# Design review: a minibinder for a DUF3168 protein

The target was the DUF3168 domain-containing protein from Budvicia aquatica.

Target sequence: MIELQVKAELEKLTGLEVYPLSRPDDINECIVYIPISDPAVETGFVRTGLVALRLQVDFYCIDYEEARAHDRAVWNAWKNITHGKIGAKSVQYVTRGGKIERRYSDASPSGIFCISRDFIIYHDEDSE

Starting binder sequence: HLTPLEREYFELVRRFLPLKDRYENDPSLSPAERAEIERELKEIQKEVNRLMKELEEEEAAAQQ

Modelled complex:
Amino acid sequence: MIELQVKAELEKLTGLEVYPLSRPDDINECIVYIPISDPAVETGFVRTGLVALRLQVDFYCIDYEEARAHDRAVWNAWKNITHGKIGAKSVQYVTRGGKIERRYSDASPSGIFCISRDFIIYHDEDSE
Amino acid sequence: HLTPLEREYFELVRRFLPLKDRYENDPSLSPAERAEIERELKEIQKEVNRLMKELEEEEAAAQQ
């Protein structure tokens, strides 16, 4: 499952813990990943056997500049993938979507910054 | 071919996303409705967290 390789790669690139779907209540600095669309196997991007995984990645940090640095580090690692890999999975290329920046003050007196970034990871359906 | 664990993971994600969208974007929710959705989101999150650990262990064993 490519999401497991992506999770491990995000941990490696940032040094942050990575969680699916939402941030745990007691964790202020982490990454959350959210598969926005089903793997394209069900939605029919299949003319080439290529699957476009759309993944929202949220970078939660106490320090805004650190959140920005993590977003940049991930993109710098992925932007040049051409017929390469993320972990053990073959990846044809990655594109980057828009960014949303938010600040949450409800969980901590200092607040928490979040940068949400969409990545689209193009991989082969049978990349096992 | 999704494994049974992978299929369960994707099913939980499919349930989570519409609920999260309603929780964040539906202005018509009553306080009681918001609390119910929040409780369900937390329940799904707990299941996904356990399942993700199982999937990681399964994949690590397969790579030895």

All structures and binding effects described here were inferred by computation, and none was measured.

## 1. E11A, F16Y, V48I

The binder substitutions E11A, F16Y and V48I were predicted to impair binding, so the starting design remained the baseline. On helix 1, E11 had made no lasting contact and F16 had rested on target L21. On helix 2, V48 had covered target P20 and L21. The variant could not be placed reliably, leaving it unclear whether the added hydroxyl or extra bulk disturbed this nonpolar patch.

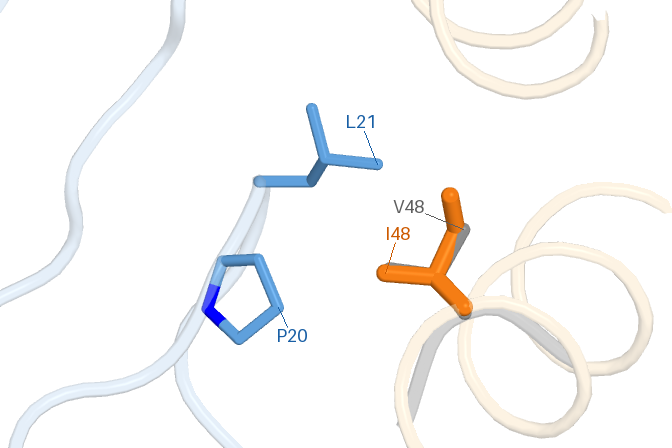
Binder V48I beside target P20 and L21, with the old side chain gray, the new one orange and target residues blue. The close-ups each come from a single predicted structure, whose polar contacts are dashed; the text follows the consensus of the predictions, so the two can differ.

## 2. F10Q, L55M

Computed binding held about level with F10Q and L55M, and neither was kept. On helix 1, F10 had lain against target M1, E3 and P39, whereas glutamine only grazed target D38. On helix 2, methionine preserved L55's hydrophobic contacts with target M1 and L4. The ring at position 10 therefore seemed dispensable.

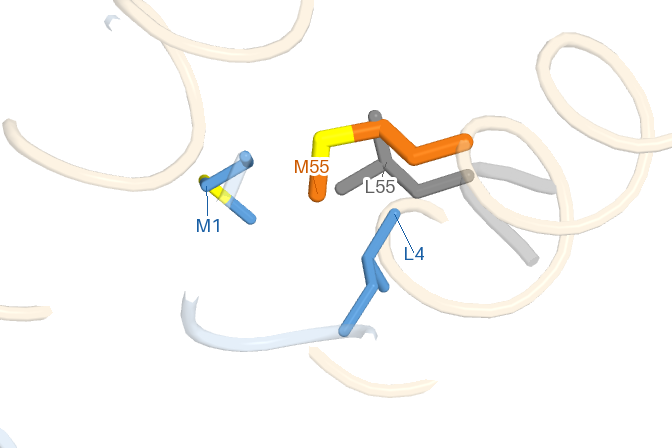
Binder L55M with target M1 and L4.

## 3. F10V, L55I, Q63N

F10V, L55I and Q63N left predicted affinity about the same, and the baseline stood. V10 and N63 made no steady contact, while I55 still met target M1 and L4, suggesting that this patch accepted several aliphatic shapes. Binder E56 lost its salt bridge to target K7, and binder E59 traded its hydrogen bond with target Q5 for one with the backbone of target M1.

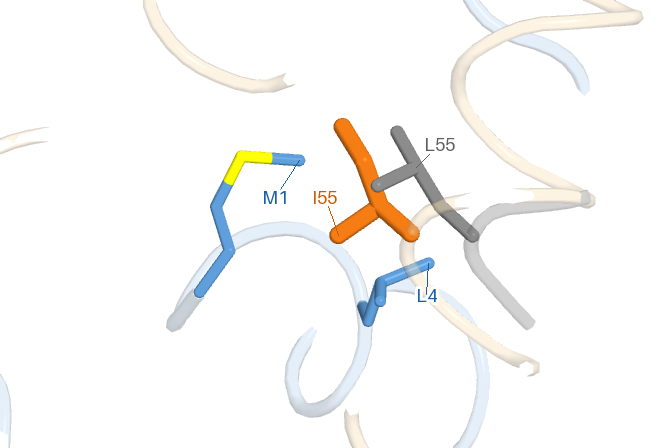
Binder L55I beside target M1 and L4.

## 4. F16V, M52L

The variant carrying F16V and M52L was expected to be a weaker binder and was dropped. F16 had contacted target L21, and M52, on helix 2, had spanned target L4 and P20. Shorter, branched side chains may have reached these residues less well, but no dependable pose emerged to support that reading.

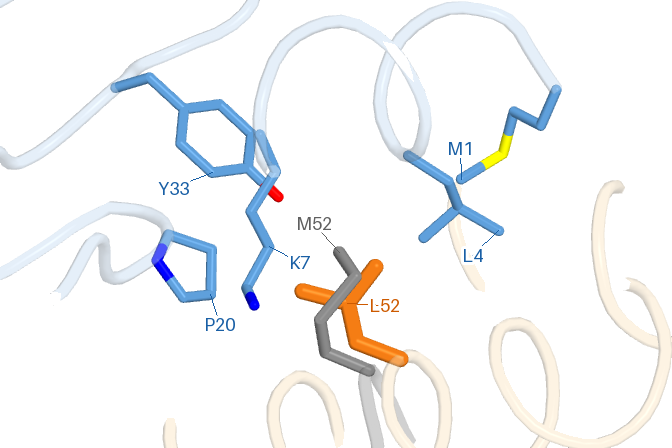
Binder M52L among target M1, L4, K7, P20 and Y33.

## 5. K20V, V48M, E59Q

Predicted affinity fell with K20V, V48M and E59Q, which were discarded. In the baseline, K20 on helix 1 brushed target L21 and I34, V48 sat on target P20 and L21, and E59 touched target L4 while hydrogen bonding to target Q5. The variant's placement was uncertain, so its contacts could not explain the decline.

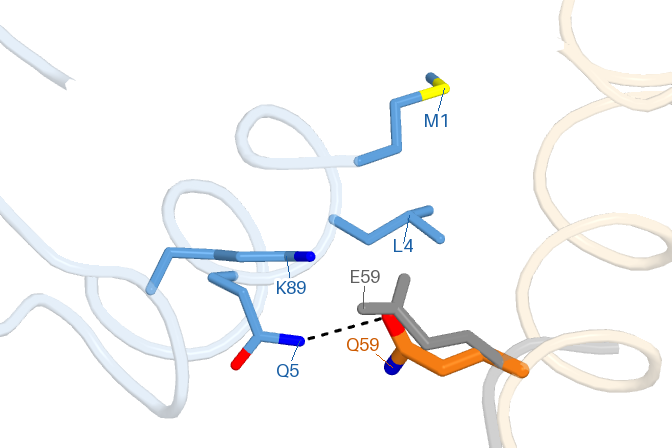
Binder E59Q near target M1, L4, Q5 and K89.

## 6. F16M, V48W, M52I

Together, F16M, V48W and M52I made little difference to computed binding and were not adopted. M16 stayed on target L21, the larger W48 added target P35 to P20 and L21, and I52 kept target L4 while exchanging P20 for K7.

Along helix 1, Y9 gained target E3 and L17 gained target S37 and D38, but F10 lost target M1 and E3, and V13 lost target L21. Gains and losses may have balanced. The tolerance of tryptophan argued against a simple size limit at position 48.

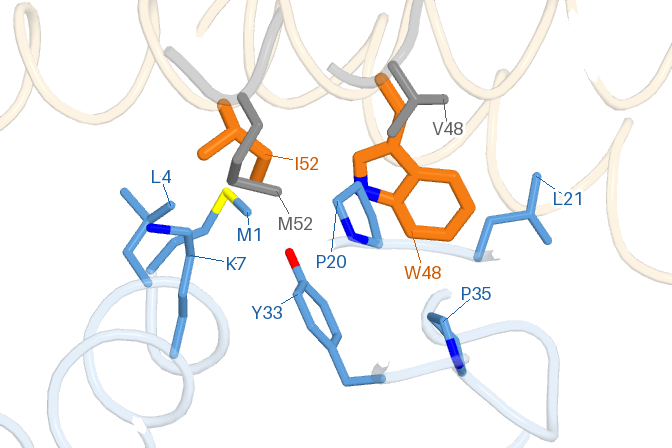
Binder M52I and V48W with target L4, K7, P20, L21 and P35.

## 7. Q45A, N49D

Q45A and N49D, both on helix 2, were predicted to stabilize the complex and entered the baseline. Q45 had hydrogen bonded to target S22 and the backbone of target P20 and S22, whereas alanine simply nestled against S22. D49 settled onto target P20, which asparagine had only skimmed.

Binder Y9 and M52 also gained target E3, and binder K20 gained target I34. Closer packing may have outweighed the lost hydrogen bonds, which often contribute little where water competes for them. Neither substitution was tested alone.

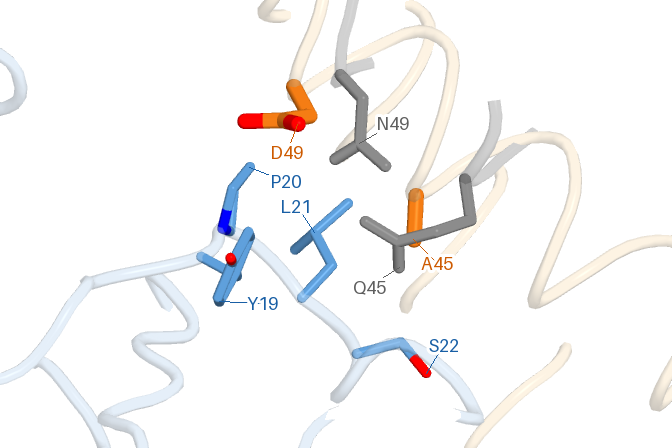
Binder Q45A and N49D beside target Y19, P20, L21 and S22.

## 8. D49A, M52F, L55S

Computed binding went down sharply with D49A, M52F and L55S, so none was retained. A49 still touched target P20. F52 kept target L4, left E3 and reached M1, P20 and Y33, while the small, polar S55 held target L4 but lost M1. Binder F10, L17 and E59 lost their packing against target M1, I36 and L4, respectively. Thinner hydrophobic cover at 55, or a rigid ring at 52 displacing its neighbors, could have been responsible.

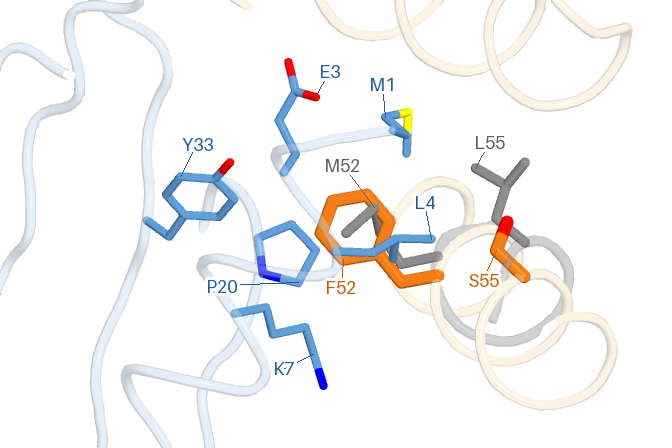
Binder M52F and L55S among target M1, E3, L4, P20 and Y33.

## 9. H1S, E6M

With H1S and E6M, predicted affinity rose, and both were carried forward. At the binder's N-terminus, serine gave up histidine's marginal contact with target E128. On helix 1, M6 lay against target M1 as glutamate had, while binder F10 lost that contact. A nonpolar partner plausibly suited the target's methionine side chain better than a charged one, although H1S may also have contributed.

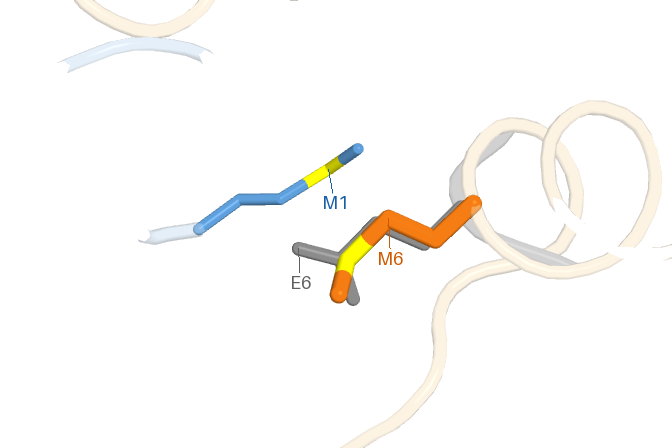
Binder E6M next to target M1.

## 10. Y9K, K20F

Y9K and K20F were predicted to destabilize the complex severely and were rejected. These helix 1 positions had contacted target M1 and I34, respectively. Replacing an aromatic ring with a charge beside target M1 may have been costly, as may a bulky ring beside target I34. Without a trustworthy pose, both explanations remained tentative.

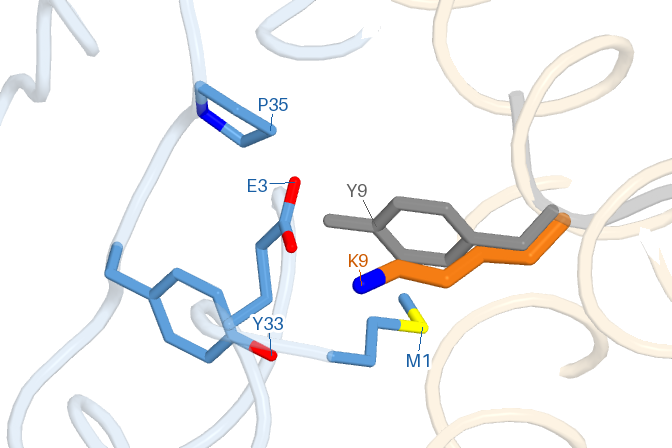
Binder Y9K, laid onto the earlier design's pose, with target M1, E3, Y33 and P35.

## 11. F16L, V48A

A much weaker binder was expected from F16L and V48A, and the baseline stayed. L16 still met target L21, A48 still met target P20 and L21, and binder F10 even regained target M1 and E3. The contacts thus did not explain the loss, though two smaller side chains may have buried the same patch less completely.

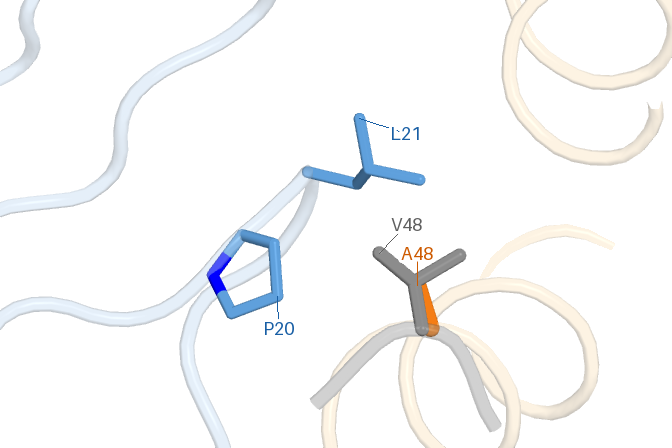
Binder V48A against target P20 and L21.

## 12. F16W, A45L

F16W and A45L were predicted to impair binding greatly and were set aside. W16 remained on target L21, and L45 on target L21 and S22. Binder F10 gained target E3, but binder K20 and D49 came away from target I34 and P20. Both lost contacts had appeared in variant 7, so the added bulk may have undone that closer fit.

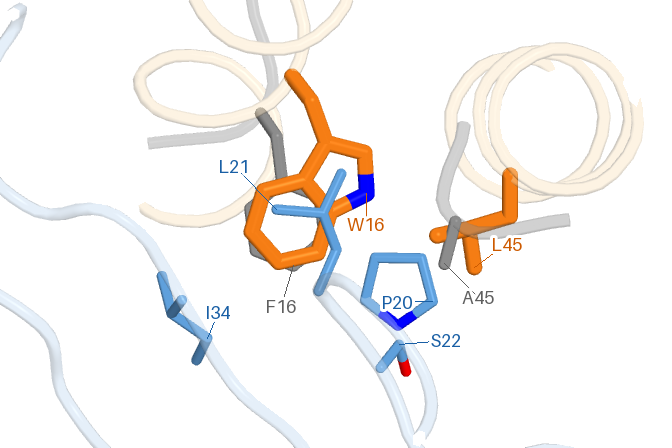
Binder A45L and F16W around target P20, L21, S22 and I34.

## 13. D49E, L55F

Computed binding went down for D49E and L55F, leaving the baseline unchanged. The longer E49 reached target Y19 as well as P20, and F55 kept target M1 and L4. Binder Y9 gained a hydrogen bond to target E3, while binder E59 lost its bond to target Q5. The larger side chains may have shifted helix 2, but the contacts offered no clear cause.

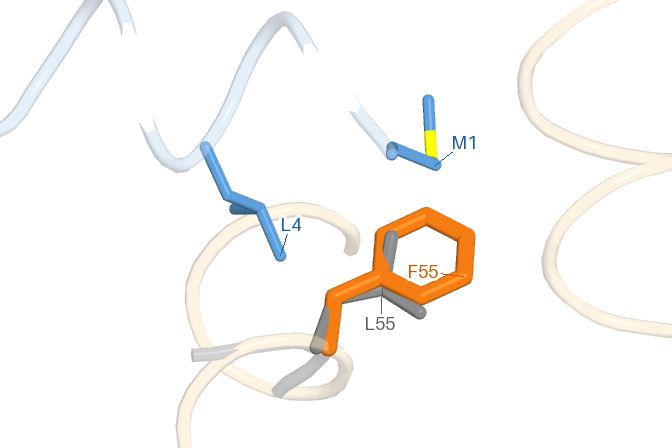
Binder L55F facing target M1 and L4.

## 14. F10V, E59A

Predicted affinity scarcely moved with F10V and E59A, which were not taken forward. V10 touched target A40 in addition to P39, while A59 lost the packing on target L4 and the hydrogen bond to target Q5. Binder V13, R14 and M52 picked up target P39, D38 and M1, respectively. Either E59 contributed little or these gains compensated.

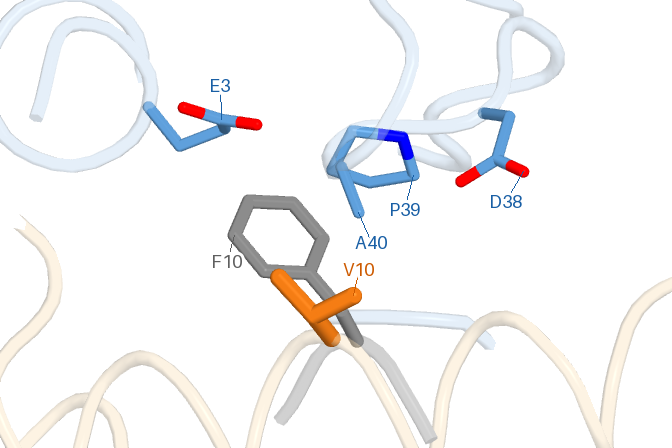
Binder F10V near target E3, D38, P39 and A40.

## 15. F10V, R14D

The pair F10V and R14D was expected to bind about as well as the baseline, which was retained. F10 had contacted target P39, and R14 had only grazed target D38. Neither replacement engaged the target consistently. Tolerance of a charge reversal suggested that this edge of helix 1 mattered little.

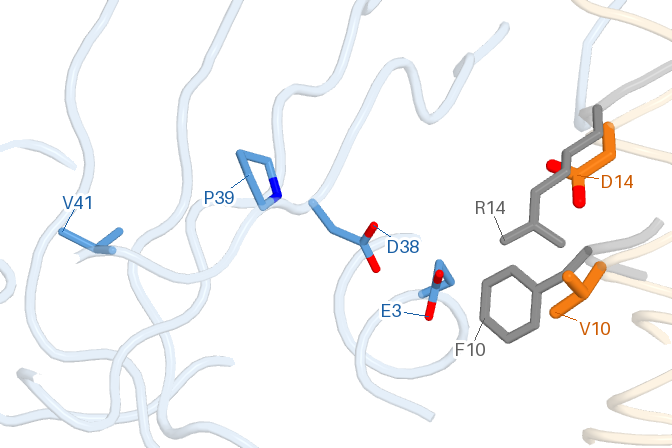
Binder F10V and R14D with target E3, D38, P39 and V41.

## 16. L17N, L41K, E54I

L17N, L41K and E54I were predicted to improve binding and joined the baseline. On helix 1, L17 had leaned on target I36, whereas N17 hydrogen bonded to the backbone of target P35. On helix 2, K41 came just within reach of target S22, and position 54 stayed out of steady contact.

Binder K20 gained a hydrogen bond to target Q56, and binder F10 and M52 gained target M1. An amide may have suited the exposed backbone of the target's strand, but its contribution was not isolated.

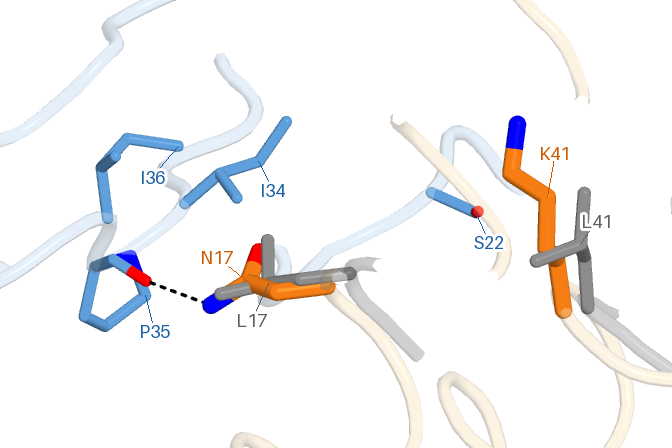
Binder L17N and L41K beside target S22, I34, P35 and I36.

## The resulting design

Variant 16 was the best overall and was expected to be a far stronger binder than the start, with a confidently modelled interface. It carried H1S, E6M, L17N, L41K, Q45A, N49D and E54I.

Final sequence: SLTPLMREYFELVRRFNPLKDRYENDPSLSPAERAEIEREKKEIAKEVDRLMKILEEEEAAAQQ

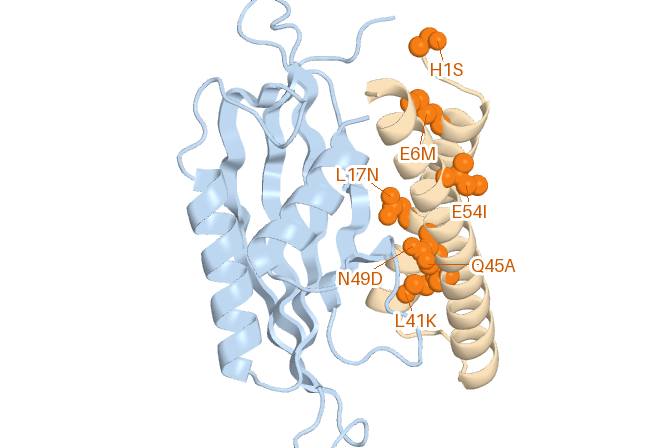
The final complex, with the target pale blue, the binder pale orange and side chains that differ from the start as orange spheres.

## What the predictions favored

The predictions favored nonpolar cover over two target patches, although substitutions always came in groups, so individual preferences remained inferences. Around target M1 and L4, the preferred binder residues were methionine at 6 and 52, tyrosine at 9 and an aliphatic side chain at 55. Around target P20, L21 and S22, they were V13, F16 and V48, alongside a small alanine at 45 and aspartate at 49.

Polar contacts bordered these patches. Binder N17 and K20 hydrogen bonded to the target's P35 backbone and Q56, and binder K42 and E56 formed salt bridges with target D25 and K7. Binder positions 10 and 14 tolerated change, and E59's hydrogen bond appeared expendable.

The predictions weighed most heavily against shrinking 16 and 48 together, enlarging 16 and 45 together, pairing Y9K with K20F, and combining D49A, M52F and L55S.